# A Minibinder on a SnoaL-like Domain

The binder covers a surface of a SnoaL-like domain-containing protein made up of an exposed strand edge, a neighboring helix and a largely nonpolar hollow. Its first strand pairs with that edge, while the end of its helix reaches into the hollow. All structures and binding changes described here come from computation, not the laboratory.

Target sequence: MIAELQQAVATYAHALDELDVPALEAILTEDTTWTFTVPGQGVLGPVTGRTAVLAFVREGHAAQTGKVRHHLSNVVVKTSNPDNAQVRAYLMQTRNTGETVQVISTGAYTFELRRSATGWQIADLTLALDNLPLP

Starting binder, the first lead: RKINLKMGLEDKDGNRYSLDLVARDVTDGVTTFSVVVRPLDADNTKTDAEIKDFTRLMIQLAKQFLGADVNVEVEVVRN

Folding the sequences together gives this model.
Amino acid sequence: MIAELQQAVATYAHALDELDVPALEAILTEDTTWTFTVPGQGVLGPVTGRTAVLAFVREGHAAQTGKVRHHLSNVVVKTSNPDNAQVRAYLMQTRNTGETVQVISTGAYTFELRRSATGWQIADLTLALDNLPLP
Amino acid sequence: RKINLKMGLEDKDGNRYSLDLVARDVTDGVTTFSVVVRPLDADNTKTDAEIKDFTRLMIQLAKQFLGADVNVEVEVVRN
């Protein structure tokens, strides 16, 4: 079902932004992998396993400044069957410091999802970032 | 604070590394991560300085993704 897949990737982004660990844990498979690529630079990851991914998120979120939101758009189900799906989406990441609002990154997600008894879970997340870190 | 978070790393030339986030320290509101990076390929010709610069860049990408504002101290460990 396309709507369930859209809900799953939206849940990921919302849980990430709110540091809703129970929600994030529920949407990730135990063997989930997260990988970040930057054209011309290299690959960070994989961060392998749900425990490691949650630790990665917690460590980064603990050092967060401002209010960060990961806005997903142009969500497309590329393939799906009863047990597996691929979903793609664009990222526009904003940070609001109270004094400024900035777009700090853009990119493209590829999600590989697996059907479980409780719904769709992310088995693999790849984010291809469009920009390098700003100085 | 001691951390034990491991992940992979690959540069643009295909060299692979093991990255270990070993500590997080907060002083005067400034967060510093201590990172150990290990080249995994015997034929890797990158210098320690090149590996450190690449590792800092890639950690800054991950921190930008989560909106973190951090310093990174990198140690390269070879066999």
């Amino acid at each position: 079902m396309i709507a369930e897949l859209q809900q799953a990737v939206a849940t990921y982004a919302h849980a990430l932004d709110e540091l809703d660990v129970p929600a994030l844990e529920a949407i990730l498979t135990e063997d989930t992998t997260w990988t970040f690529t930057v054209p011309g630079q290299g690959v960070l990851g994989p961060v392998t396993g749900r425990t490691a991914v949650l630790a990665f998120v917690r460590e980064g979120h603990a050092a967060q400044t401002g209010k960060v939101r990961h806005h997903l758009s142009n969500v497309v189900v590329k393939t799906s069957n009863p047990d597996n799906a691929q979903v793609r989406a664009y990222l526009m990441q904003t940070r609001n410091t109270g004094e400024t609002v900035q777009v700090i990154s853009t990119g493209a997600y590829t999600f590989e999802l697996r059907r479980s008894a409780t719904g769709w879970q992310i088995a693999d997340l790849t984010l291809a970032l469009d920009n390098l870190p700003l100085p | 604070r001691k951390i034990n978070l491991k992940m992979g790393l690959e540069d643009k030339d295909g060299n692979r590394y093991s990255l270990d986030l070993v500590a997080r320290d907060v002083t005067d509101g400034v967060t510093t991560f201590s990172v150990v990076v290990r080249p995994l390929d015997a034929d890797n010709t990158k210098t320690d300085a090149e590996i450190k610069d690449f590792t800092r860049l890639m950690i800054q990408l991950a921190k930008q993704f989560l909106g973190a504002d951090v310093n990174v101290e990198v140690e390269v460990v070879r066999n």

## 1. Mutant F65T

Upon F65T, the complex is predicted to form about as readily. Near the binder's helix end, F65 contacts target L16, F36, H70 and L127. Threonine touches L127 and L129 and keeps the backbone hydrogen bonds to H70 and Q93, which may explain why the ring is dispensable. The lead is unchanged.

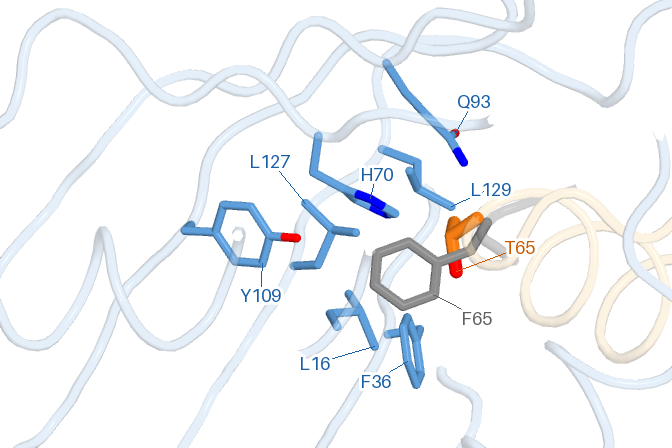
F65T beside target L16, F36, H70 and L127, with the old side chain gray, the new one orange and target residues blue. Each close-up shows one of several predicted models, with close polar atoms joined by dashes; only those that persist from model to model count as bonds in the text.

## 2. Mutant L9Y, K12Y, L21T

Under L9Y, K12Y and L21T, predicted affinity goes down sharply. Y9, in the first strand, still meets target L44, but loop residue 12 loses its backbone hydrogen bond to target Q41, and second-strand T21 leaves target E59. Binder G8 also loses its bond to target P46. Frayed strand pairing plausibly contributes, and the mutant is dropped.

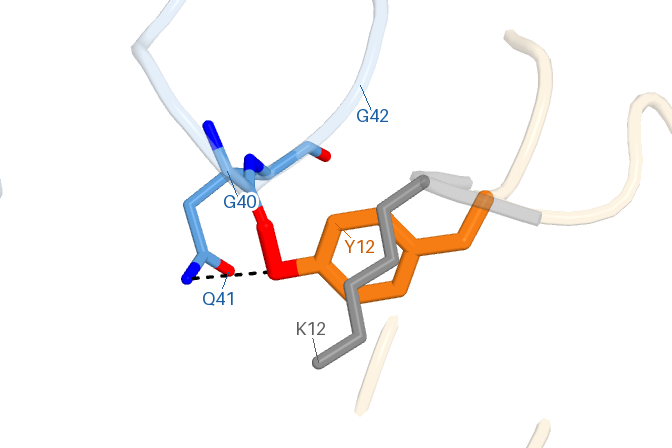
K12Y beside target G40, Q41 and G42.

## 3. Mutant E10R, L61W, K63M

Against the current lead, the E10R, L61W, K63M variant is predicted to bind better. First-strand R10 keeps the backbone bond to target V43. In the helix, the larger W61 adds target L129 to leucine's contacts with V38, L132 and P133. M63 rests against target F56, where lysine only grazed E59 and G60. Greater nonpolar burial is a likely cause, though credit cannot be divided. This becomes the current lead.

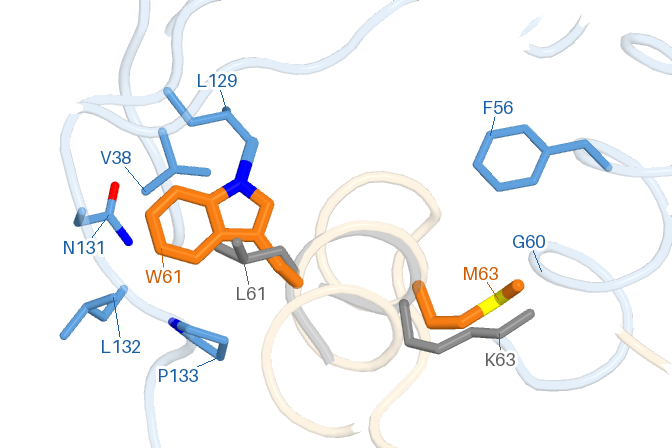
L61W and K63M among target V38, F56, L129 and P133.

## 4. Mutant L66V

Following L66V, the target is expected to be bound less well. At the binder's helix end, leucine touches target F56, V57 and G60 and hydrogen-bonds to Q64 through its backbone. Valine retains only G60, apparently too short to span the site. Leucine stays.

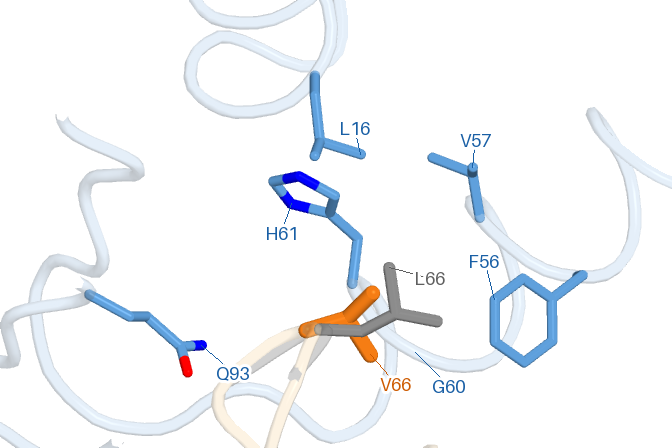
L66V facing target F56, V57 and G60.

## 5. Mutant L19M

Where L19M is made, modelled affinity is preserved. This second-strand leucine only brushes target L44 and methionine finds no lasting partner, so little seems at stake. The lead stands.

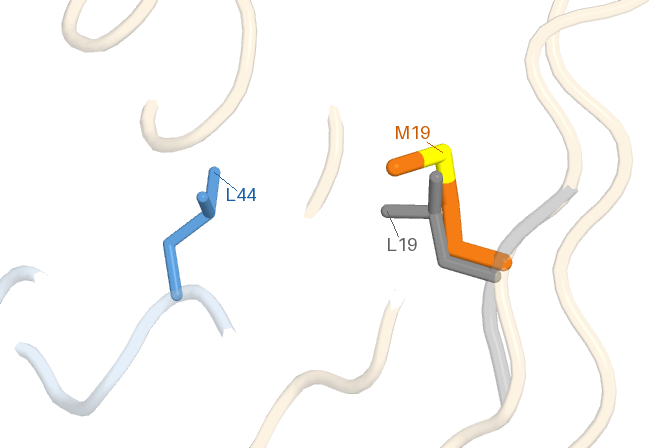
L19M near target L44.

## 6. Mutant G8S

After G8S, predicted affinity is about the same. First-strand glycine forms backbone bonds with target G45 and P46, and serine keeps only the former. That loss alone appears tolerable, but serine is not adopted.

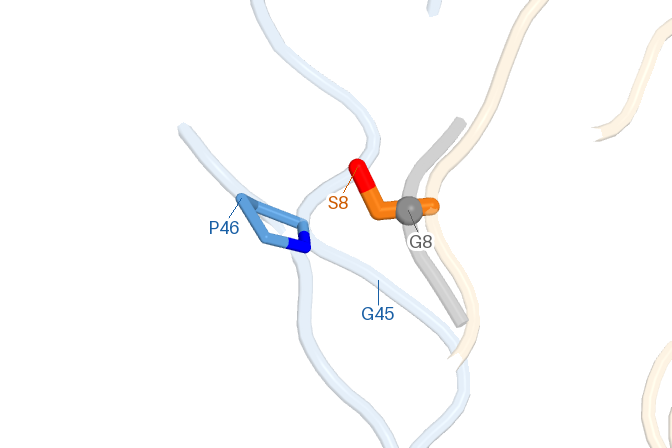
G8S opposite target G45 and P46.

## 7. Mutant I59L

Upon I59L, the complex is expected to form as readily. Both isomers sit in the binder helix at the fringe of target L44, where branching probably matters little. Isoleucine is retained.

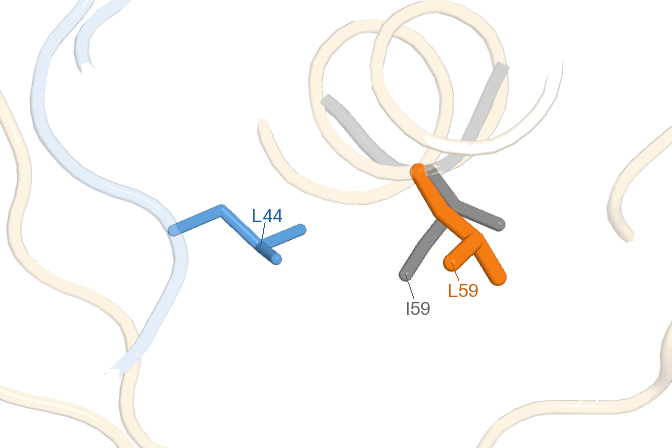
I59L near target L44.

## 8. Mutant L19V, R24Y, L66Q

Under L19V, R24Y and L66Q, computed affinity goes down. In the second strand, V19 has no stable target contact and Y24 gives up arginine's salt bridge to target E59. Q66 keeps leucine's contacts and adds a hydrogen bond to the target F56 backbone. The lost charge pair or the cost of burying an amide could be responsible. None is kept.

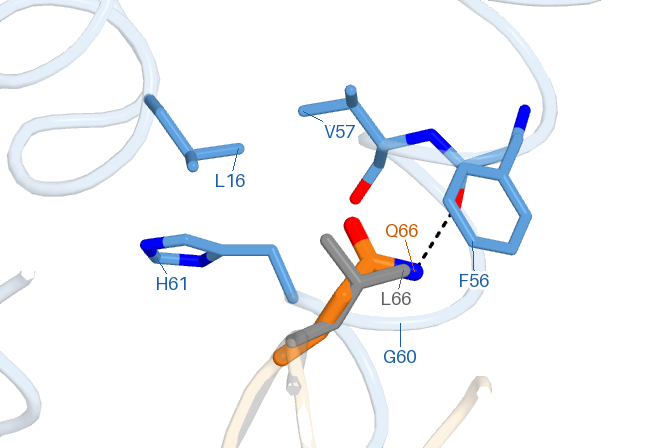
L66Q beside target F56, V57 and G60.

## 9. Mutant K12Q

The K12Q variant is predicted to bind on a par with the current lead. Glutamine keeps this loop's contact with target G40 and its backbone bond to Q41, although it packs less against Q41. Lysine's charge thus seems unnecessary, but the lead is unchanged.

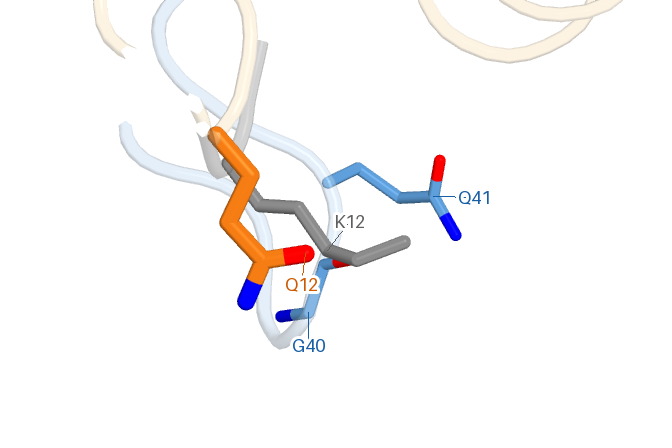
K12Q beside target G40 and Q41.

## 10. Mutant L9R, R24N, F65I

Following L9R, R24N and F65I, weaker binding is expected. R9 trades packing against target L44 for hydrogen bonds to the Q41 and V43 backbone, and N24 reduces the target E59 salt bridge to a hydrogen bond. I65 keeps target F36 and gains L129 but leaves L16, L91 and L127. Since threonine was tolerated there in the starting design, ring loss need not be the cause. The mutant is discarded.

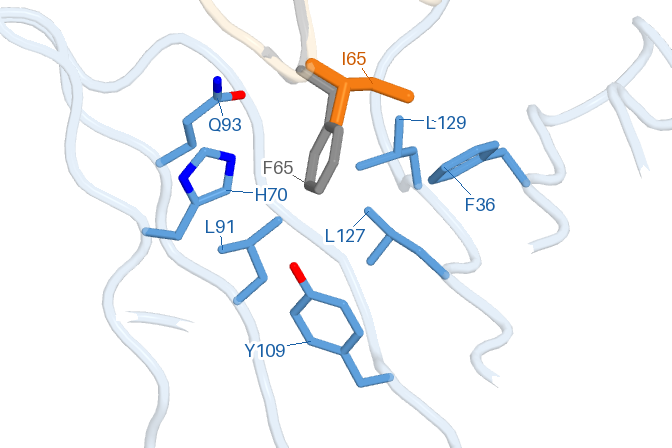
F65I among target F36, L91, L127 and L129.

## 11. Mutant D11Y, R24F, D69A

Where D11Y, R24F and D69A are made, predicted affinity slips. First-strand residue 11 remains marginal to target Q41 and G42. F24 lies against target A62 and A63 instead of pairing with E59, and A69, in the loop after the helix, cannot pair with target R95. The new packing probably fails to repay the lost salt bridges. The lead stands.

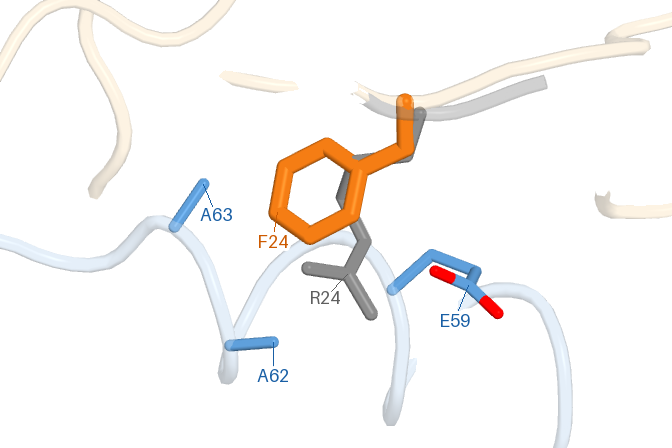
R24F near target E59, A62 and A63.

## 12. Mutant R10F, L66H, V70I

After R10F, L66H and V70I, modelled affinity is essentially the same. F10 keeps its backbone bond to target V43 and adds side-chain contact. H66 reproduces leucine's contacts, suggesting that some polarity is acceptable there, while loop residue 70 still only skims target A63. Nothing is carried forward.

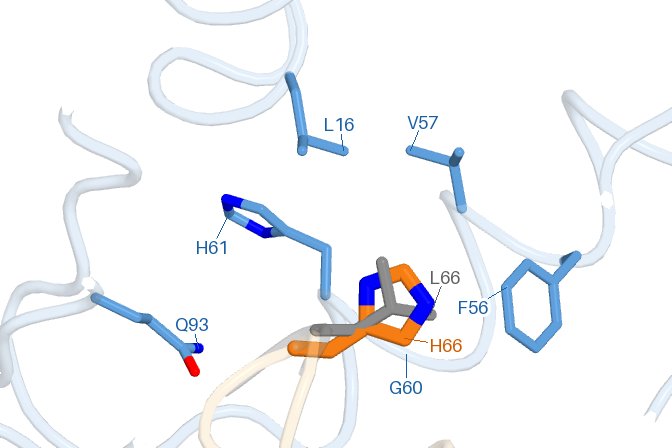
L66H facing target F56, V57 and G60.

## 13. Mutant M63V

Upon M63V, the complex is predicted to form less readily. Valine loses methionine's contact with target F56, and the salt bridge from binder D69 to target R95 also disappears. Both shorter reach and valine's poor fit in helices may contribute. Methionine stays.

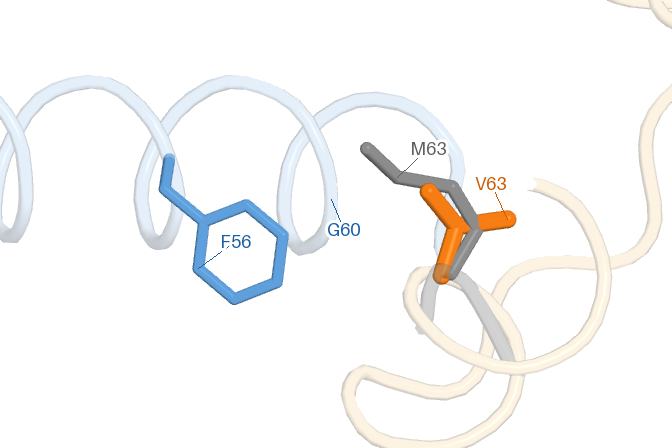
M63V near target F56 and G60.

## 14. Mutant F65Y, L66F, A68V

Under F65Y, L66F and A68V, expected affinity goes down. Y65 gains a hydrogen bond to target Y12 but loses L91, F66 keeps leucine's partners, and loop residue V68 touches target Q64 as well as A63. Nearby, binder G67 and D69 lose their bonds to target T65 and R95. The added bulk may displace this loop, and the mutant is set aside.

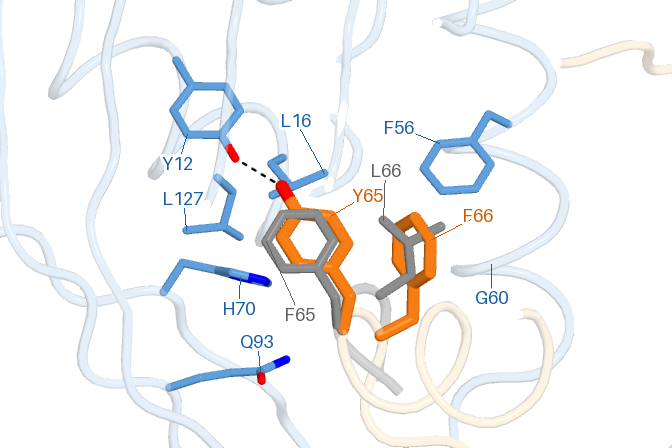
F65Y and L66F among target Y12, L16, F56 and H70.

## 15. Mutant G8S, A68Q, V70W

The G8S, A68Q, V70W variant is computed to bind worse than the current lead. S8 again loses the bond to target P46, Q68 adds target G60, and W70 has no persistent target contact. Because G8S alone was neutral, suspicion falls on the enlarged loop residues, though their contacts offer no clear explanation. The lead is retained.

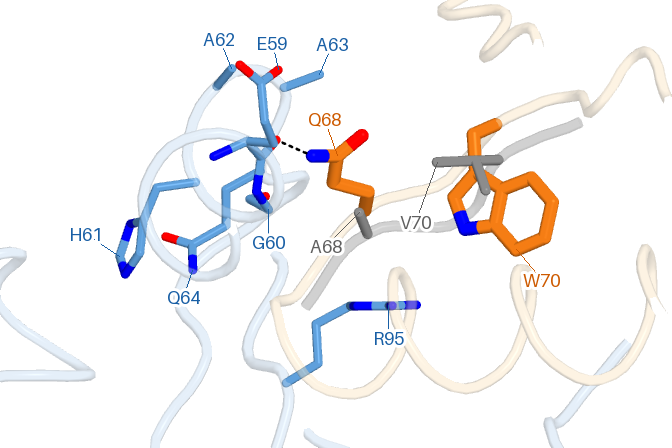
A68Q and V70W near target G60 and A63.

## 16. Mutant Q64L

Following Q64L, the target is predicted to be bound better than by the current lead. In the binder helix, glutamine touches target P133 and L134 and hydrogen-bonds to the L134 backbone. Leucine instead settles against target I104, keeping the backbone bond to Q93. Hydrophobic contact seems worth more here than the amide's bond. This becomes the current lead.

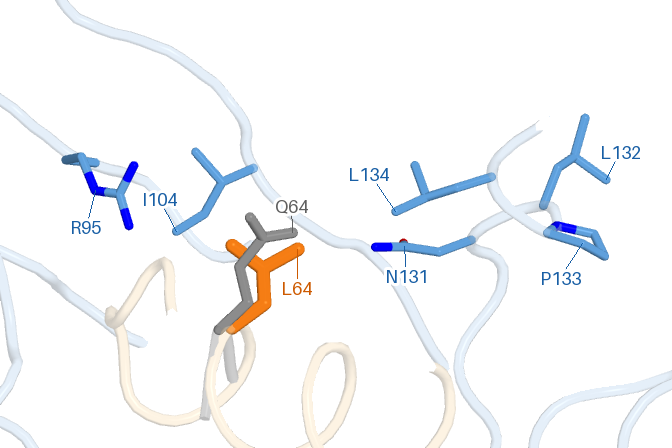
Q64L among target I104, P133 and L134.

## 17. Mutant I3E, W61I, A68N

Where I3E, W61I and A68N are made, predicted affinity slips. Near the binder's N-terminus, E3 leaves target E59, perhaps through charge repulsion, and binder R1 loses its salt bridge to that residue. The smaller I61 loses target N131, while N68 trades target A63 for G60 and a bond to the E59 backbone. No single mutation can be blamed, and none is kept.

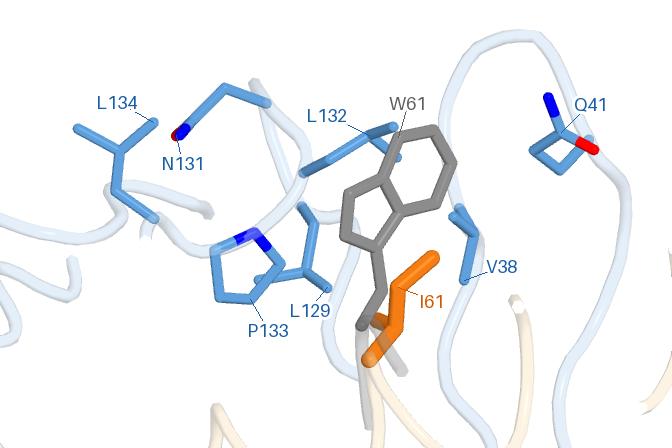
W61I beside target V38, N131, L132 and P133.

## What the target wants

The best design carries E10R, L61W, K63M and Q64L and is predicted to bind far better than the starting binder.

Final sequence: RKINLKMGLRDKDGNRYSLDLVARDVTDGVTTFSVVVRPLDADNTKTDAEIKDFTRLMIQWAMLFLGADVNVEVEVVRN

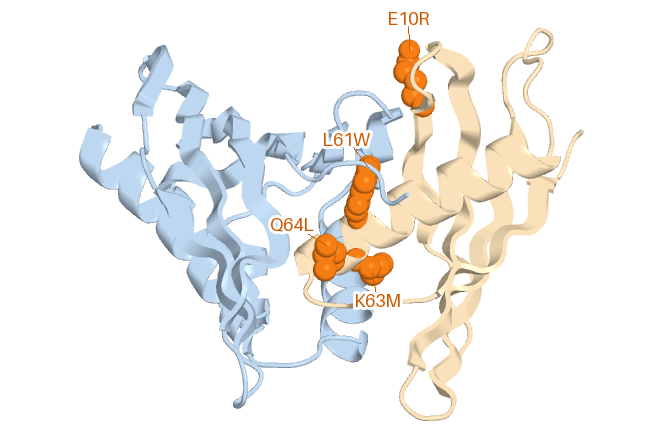
The final complex, with the target pale blue, the binder pale orange and the mutated side chains as orange spheres.

The predictions favor intact backbone pairing between binder residues 8–12 and target Q41–P46, with latitude in the side chains at 10 and 12. Binder L5, M7, L9 and M58 supply nonpolar contacts around this edge and the adjacent target helix.

In the binder helix, they favor nonpolar side chains with reach: methionine at 63 against target F56, leucine at 64 against I104, and leucine at 66 across F56, V57 and G60. Tryptophan at 61 accompanies a gain but is never tested alone. Position 65 bonds through its backbone to target H70 and Q93, and accepts threonine as well as phenylalanine in the starting design.

The predictions disfavor valine at 63 or 66. Less certainly, since the evidence comes from combined mutations, they disfavor enlarging A68 or breaking the salt bridges from binder R24 and D69 to target E59 and R95.